Mutating a nanobody against a DUF2188 domain-containing protein

The surface this nanobody covers is built mainly from beta strands of its target, a DUF2188 domain-containing protein, and mixes hydrophobic side chains with histidines and arginines. Every structure and binding outcome here is computed, and none comes from a measurement.

Target sequence: MTEIHYGVVRVAGRWRLIGQGLNLDSYDSRKAATRAALRLTSFASGLGVPVDLHVQDENGGLRRKRISLGGRA

Starting nanobody: QVQLQESGGGLVAAGGSLRLSCAASGNISRIAAMGWYRQAPGKERELVASILVFGYTHYADSVKGRFTISRDNAKNTVYLAMASLKPEDTAVYYCAASPSYSGNFFLENEGEVDYWGQGTQVTVSS

Computed backbone of the complex, before any changes:
């Protein structure tokens, strides 16, 4: 129906993963949080549900990326 | 080009409730943050609440526990539910939206706001 949005943001020295308004988990690094976000989205992407991931960069801005876990052969 | 349409302002007794709405239209696929600012007479304009497209929210300390921001992504509409209203909440409330975020990534710096509503008056009588 509509795309799903996840966010990876730095809060109080940790990296928080947020989906649909829910705090899902916190991590010690952006890389770990981003990896977790990709694991969470694999099922939705496999069913063709679009996923946008928003990741905070080193300057504090948020970058948006469409996730297409390329299982299509 | 994004247009913001506000509704729901008015006069209410202290202790009462109001719900503001802001519908976004136009090239809305780029909107990443929406929220509400307010400006009382003689005061600086301040951020009240904001919500990101993935549902992360932020509130001013003065409204925590009383106000709730929410978003209907299908309608691109943001709501501000205001409860336990006080005379100090009297202000013009402005809807705000941006396709980008800055450092602390909510609309905390009004210079980062790309689109404004025209404002709606909320008056809380004692």
């Amino acid at each position: 129906m509509t795309e799903i949005h996840y966010g990876v943001v730095r809060v109080a020295g940790r990296w928080r993963l947020i989906g649909q308004g829910l705090n899902l988990d916190s991590y010690d690094s952006r890389k770990a949080a981003t990896r977790a976000a990709l694991r969470l989205t694999s099922f939705a992407s496999g069913l063709g549900v679009p996923v946008d991931l928003h990741v905070q960069d080193e300057n504090g801005g948020l970058r948006r990326k469409r996730i297409s876990l390329g299982g299509r052969a | 080009q994004v247009q913001l349409q506000e509704s729901g302002g008015g006069l209410v007794a202290a202790g009462g409730s109001l719900r503001l709405s802001c519908a976004a239209s136009g090239n809305i696929s780029r909107i990443a943050a929406m929220g509400w600012y307010r400006q009382a007479p003689g005061k600086e304009r301040e951020l009240v609440a904001s919500i990101l497209v993935f549902g992360y929210t932020h509130y001013a300390d003065s409204v925590k526990g009383r106000f709730t921001i929410s978003r209907d992504n299908a309608k691109n509409t943001v709501y501000l539910a205001m409860a336990s209203l006080k005379p100090e909440d009297t202000a013009v409330y402005y809807c705000a939206a941006s396709p980008s975020y800055s450092g602390n990534f909510f609309l905390e710096n009004e210079g980062e706001v790309d689109y404004w509503g025209q404002g709606t008056q909320v008056t809380v009588s004692s």

Residues are numbered sequentially along each chain, not by an antibody scheme, and all mutations are in the binder. At the start, its CDR2 residues V53, F54 and Y56 lie across the target's H5, Y6, G7, V9, V11, I18, H54 and L62. In CDR3, Y101 and F105 meet target L62, with F105 also touching target Q56, while S29 in CDR1 makes a backbone hydrogen bond to target R64. Each mutant is built from the running best and compared with it.

1. Problem: Could S100D weaken the interaction with the target? Solution: Unlikely; it is predicted to strengthen it. Neither serine nor aspartate keeps a steady target contact at this CDR3 position. Elsewhere, binder R30 gains a backbone hydrogen bond to target R64, and binder Y101 settles against target H54, so the benefit may be indirect. This mutant becomes the running best.

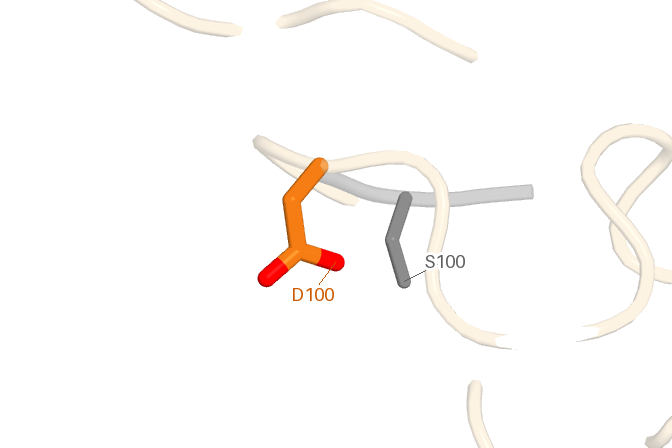
S100D, with no target residue near enough to draw; close-ups show the old side chain in gray, the new in orange and target residues in blue. Only one of the repeated predictions is pictured each time, with dashes for its possible hydrogen bonds; only those that persist from model to model count as bonds in the text.

2. Problem: Which direction does affinity move with I31Y and F54T together? Solution: Steeply downward, by prediction. I31 in CDR1 only grazes target R64, but F54 nestles among target H5, Y6, G7, V9, I18, H54 and L62, and its backbone hydrogen-bonds to that of G21. The mutant has no reliable placement. Threonine probably cannot fill the ring's space, though the pairing leaves the blame unassigned.

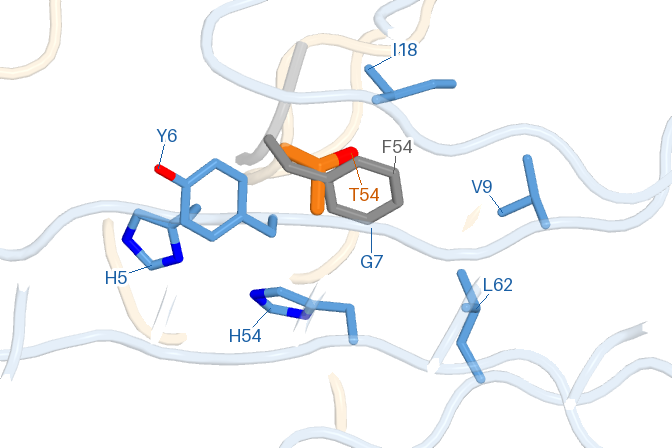
F54T laid onto the earlier pose, with target H5, Y6, G7, V9, I18, H54 and L62.

3. Problem: May I ask whether F54E is bad news for binding? Solution: Yes, the prediction is very bad news. Changing F54 alone leaves the complex without a dependable pose. Target G7, having no side chain, presumably leaves room for a flat ring, and glutamate would put a charge there among hydrophobic neighbours.

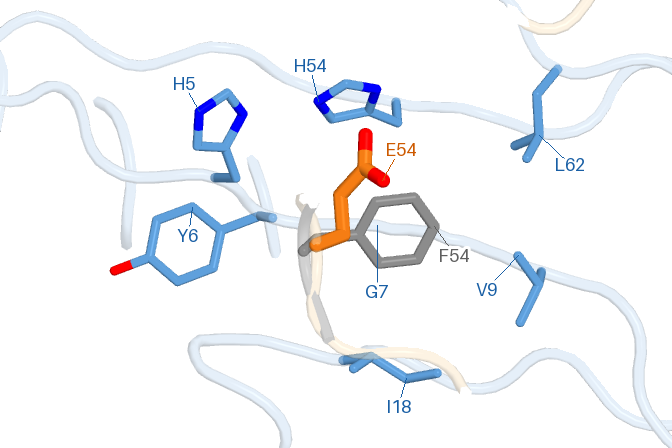
F54E superimposed on the earlier pose, beside target H5, Y6, G7, V9, I18, H54 and L62.

4. Problem: With F54L and Y56R, is binding tightened or loosened? Solution: Greatly loosened, by the look of the model. Both CDR2 rings go, including Y56, which rests on target V9 and I18, and no convincing arrangement remains. Leucine is hydrophobic but less broad than phenylalanine, while arginine brings charge to a nonpolar patch. Either could be responsible.

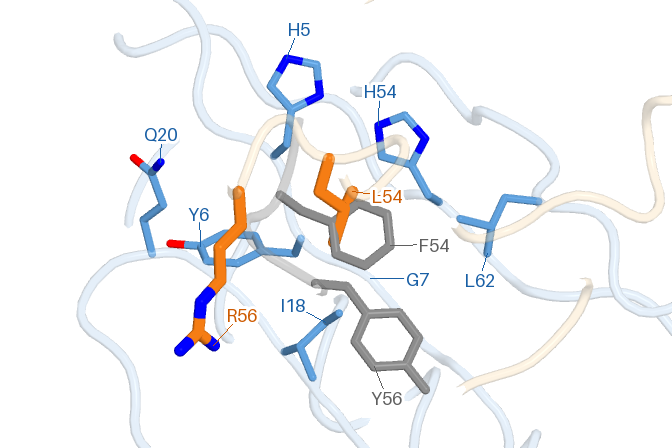
F54L and Y56R, with target H5, Y6, G7, I18, Q20, H54 and L62.

5. Problem: Could S102K weaken the interaction? Solution: Unlikely; the computed interaction is stronger. This CDR3 position has no lasting contact with the target before or after, so the contacts do not explain the gain. S102K joins S100D in the running best.

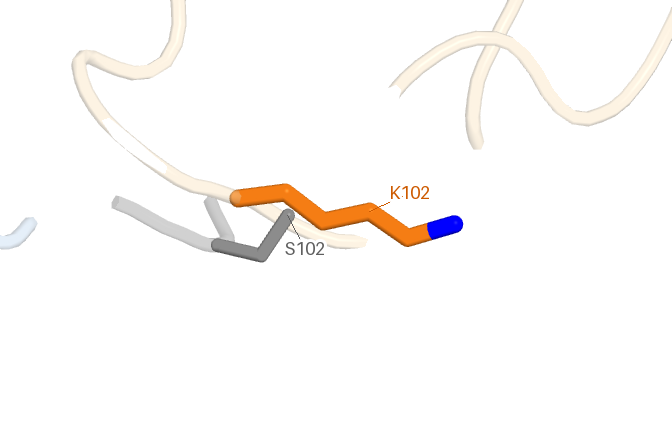
S102K, with no target residue close enough to show.

6. Problem: Which way does affinity move with R30K and V53S? Solution: The predicted affinity falls sharply. Binder R30 makes a backbone hydrogen bond to target R64, despite their like charges, and V53 leans on target H5 and H54. The mutant cannot be placed with confidence. Lysine keeps the charge, whereas serine gives up nonpolar surface, but this pair alone cannot separate the effects.

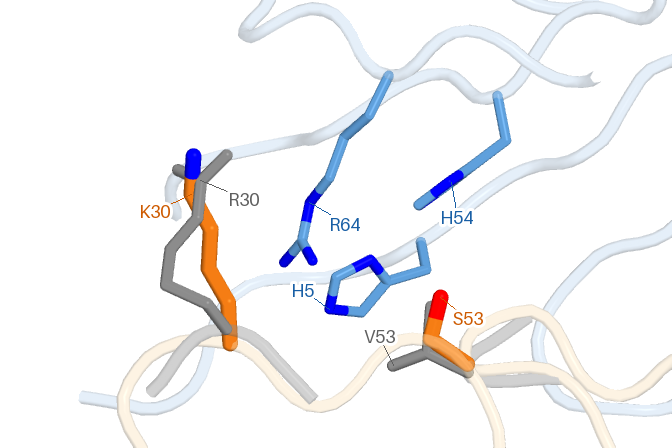
R30K and V53S laid onto the earlier pose, with target H5, H54 and R64.

7. Problem: Is F54E bad news for binding with K102 in place? Solution: Yes, it is expected to be very bad news, and the pose is again uncertain. The CDR3 mutation evidently cannot make up for removing the ring from its seat around target G7.

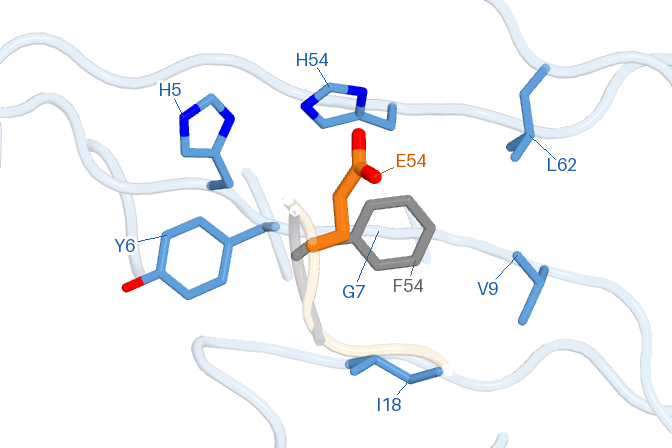
F54E on the earlier pose, among target H5, Y6, G7, V9, I18, H54 and L62.

8. Problem: With Y56V and Y101T, is binding tightened or loosened? Solution: Much loosened, according to the prediction. Y56 covers target V9 and I18, while Y101 lies against target H54 and L62 and also hydrogen-bonds to that histidine. With both replaced, no trustworthy pose emerges. The short, branched substitutes may lack the reach, although neither is tested alone here.

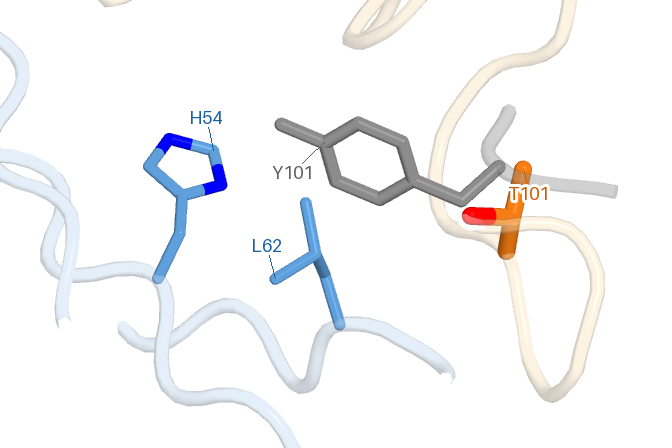
Y101T, with target H54 and L62.

9. Problem: Could V53Y weaken the interaction? Solution: Yes, it is predicted to weaken it severely. Valine fits against target H5 and H54, whereas tyrosine yields no well-defined complex. A large ring may crowd the two histidines or displace the neighbouring binder F54.

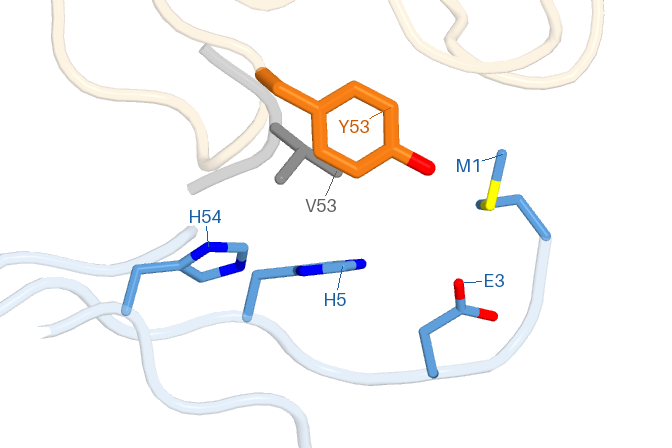
V53Y, with target M1, E3, H5 and H54.

10. Problem: Which direction does affinity move with Y56Q? Solution: Far downward, in the model. Losing this tyrosine alone is enough to leave the placement in doubt. Target V9 and I18 offer only hydrocarbon side chains, which plausibly suit an aromatic face better than a flexible, polar amide.

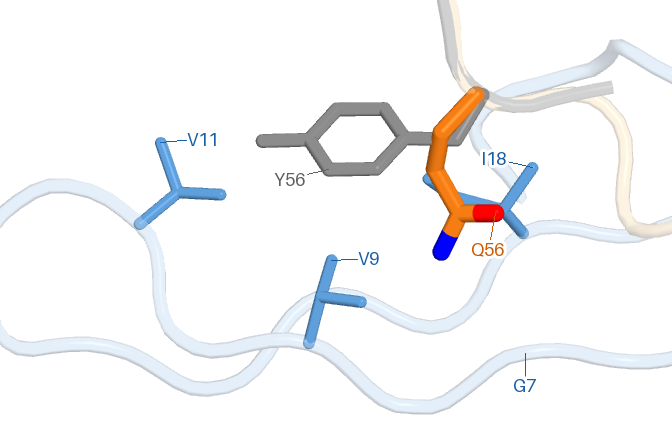
Y56Q laid onto the earlier pose, with target G7, V9, V11 and I18.

11. Problem: May I ask whether V53S by itself is bad news for binding? Solution: Yes, the computed loss is large. Without valine against target H5 and H54, no firm pose is found, so V53S could account for mutant 6 without R30K. Since tyrosine fares badly too, the position seems to need a compact, nonpolar side chain.

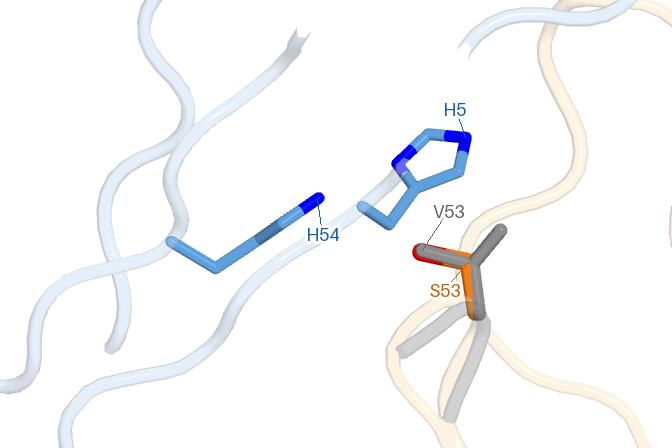
V53S superimposed on the earlier pose, with target H5 and H54.

12. Problem: With I31V and G103Y, is binding tightened or loosened? Solution: Tightened, by the look of the prediction. Valine brushes target R64 just as isoleucine does, and position 103 in CDR3 has no steady target contact as glycine or tyrosine. Binder P99, however, gains a backbone hydrogen bond to R64. Replacing glycine may restrain the loop, but neither mutation can be credited separately. Both enter the running best.

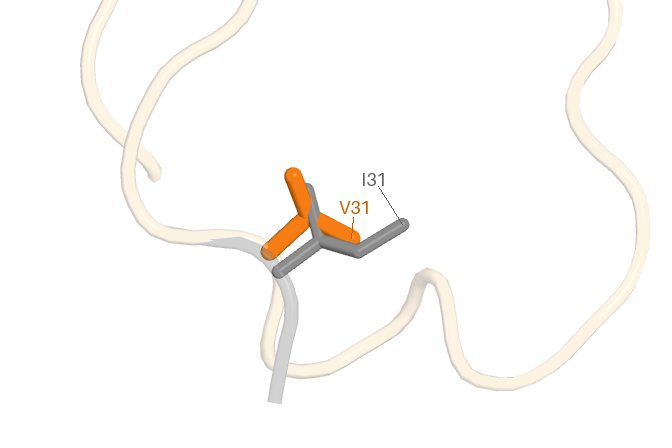
I31V, with no target residue within drawing range.

13. Problem: Could F54K with F105M weaken the interaction? Solution: Yes, the expected weakening is drastic. F54 fills the central hydrophobic site and F105 touches target L62; without them, the model finds no secure pose. Lysine in that site is the likelier culprit, given the glutamate results, but methionine's share is unknown.

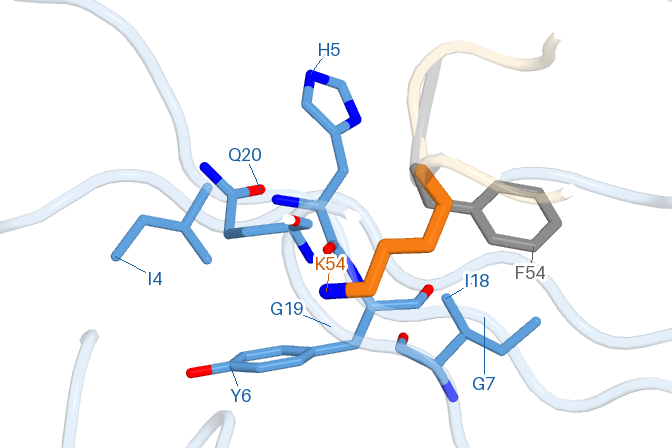
F54K laid onto the earlier pose, with target I4, H5, Y6, G7, I18, G19 and Q20.

14. Problem: Which way does affinity move with F54E now that V31 and Y103 are present? Solution: Steeply downward, by prediction, again without a credible pose. The accumulated gains appear to depend on the phenylalanine's packing around target G7, V9 and I18.

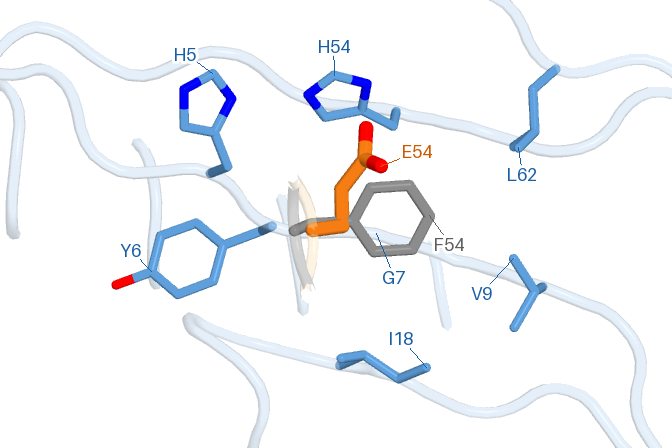
F54E set on the earlier pose, with target H5, Y6, G7, V9, I18, H54 and L62.

15. Problem: Is F105L bad news for binding? Solution: No, the prediction is neither good nor bad. Leucine rests on target L62 as phenylalanine does, and binder V53 regains a contact with target H54 that the running best lacks. This CDR3 contact seems to need no aromatic ring. With no clear gain, the running best keeps F105.

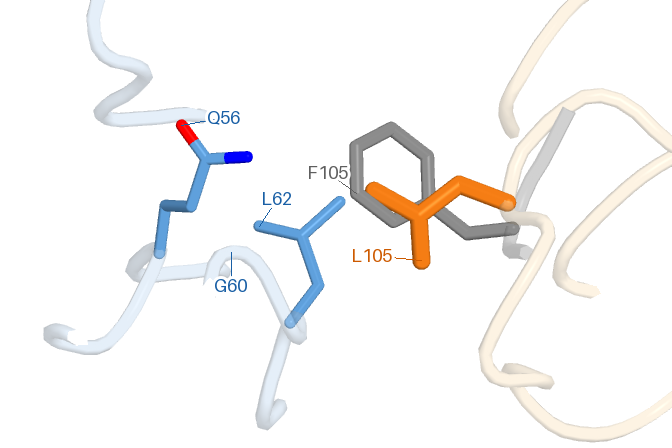
F105L, with target Q56, G60 and L62.

16. Problem: With R30N and Y56T, is binding tightened or loosened? Solution: Greatly loosened, as modelled. Binder R30 makes its backbone hydrogen bond to target R64 and sits near the like charge of target R66, while Y56 covers target V9 and I18. The mutant has no reliable pose, so any relief of repulsion goes unseen. Y56Q makes the lost tyrosine the prime suspect, without clearing R30N.

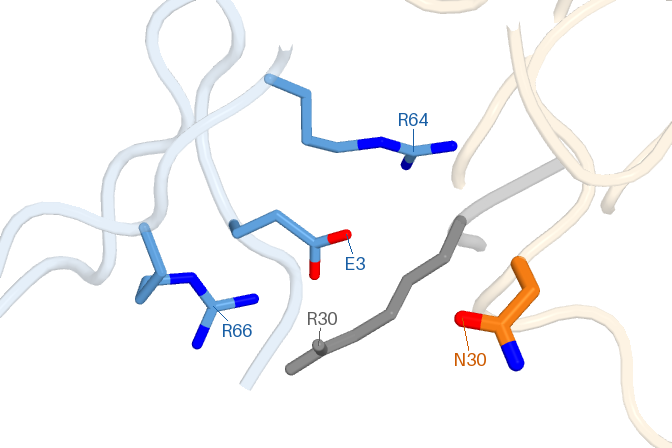
R30N laid onto the earlier pose, with target E3, R64 and R66.

The overall best is mutant 12, carrying I31V, S100D, S102K and G103Y. It has a confidently modelled interface and is predicted to bind far better than the start.

Its sequence: QVQLQESGGGLVAAGGSLRLSCAASGNISRVAAMGWYRQAPGKERELVASILVFGYTHYADSVKGRFTISRDNAKNTVYLAMASLKPEDTAVYYCAASPDYKYNFFLENEGEVDYWGQGTQVTVSS

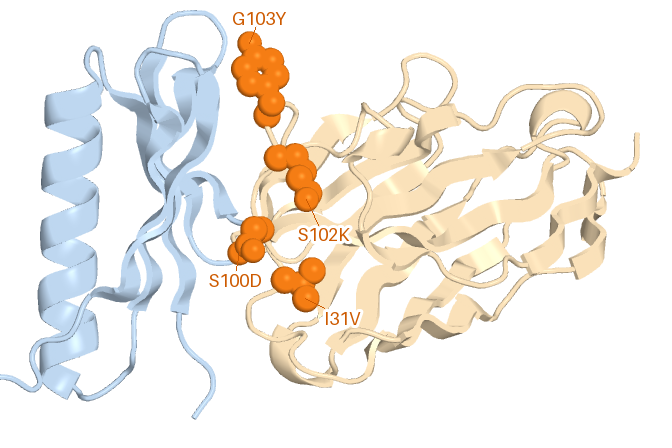
The whole final complex, with the target pale blue, the binder pale orange and side chains that differ from the start as orange spheres.

What, then, does this target want? The predictions favor a hydrophobic CDR2: phenylalanine at 54 in the site around target G7, with its backbone bonded to G21; compact valine at 53 against target H5; and tyrosine at 56 over target V9 and I18. In CDR3, they support keeping Y101 against target H54 and L62, although it is never mutated alone, and accept phenylalanine or leucine at 105. Backbone hydrogen bonds from binder R30 and P99 to target R64 complete the interface.

The predictions disfavor charge at binder position 54, a small polar or bulky aromatic residue at 53, and a polar amide in place of the ring at 56. They favor preserving that core and varying nearby loop positions that have little or no direct contact, where all the retained mutations lie.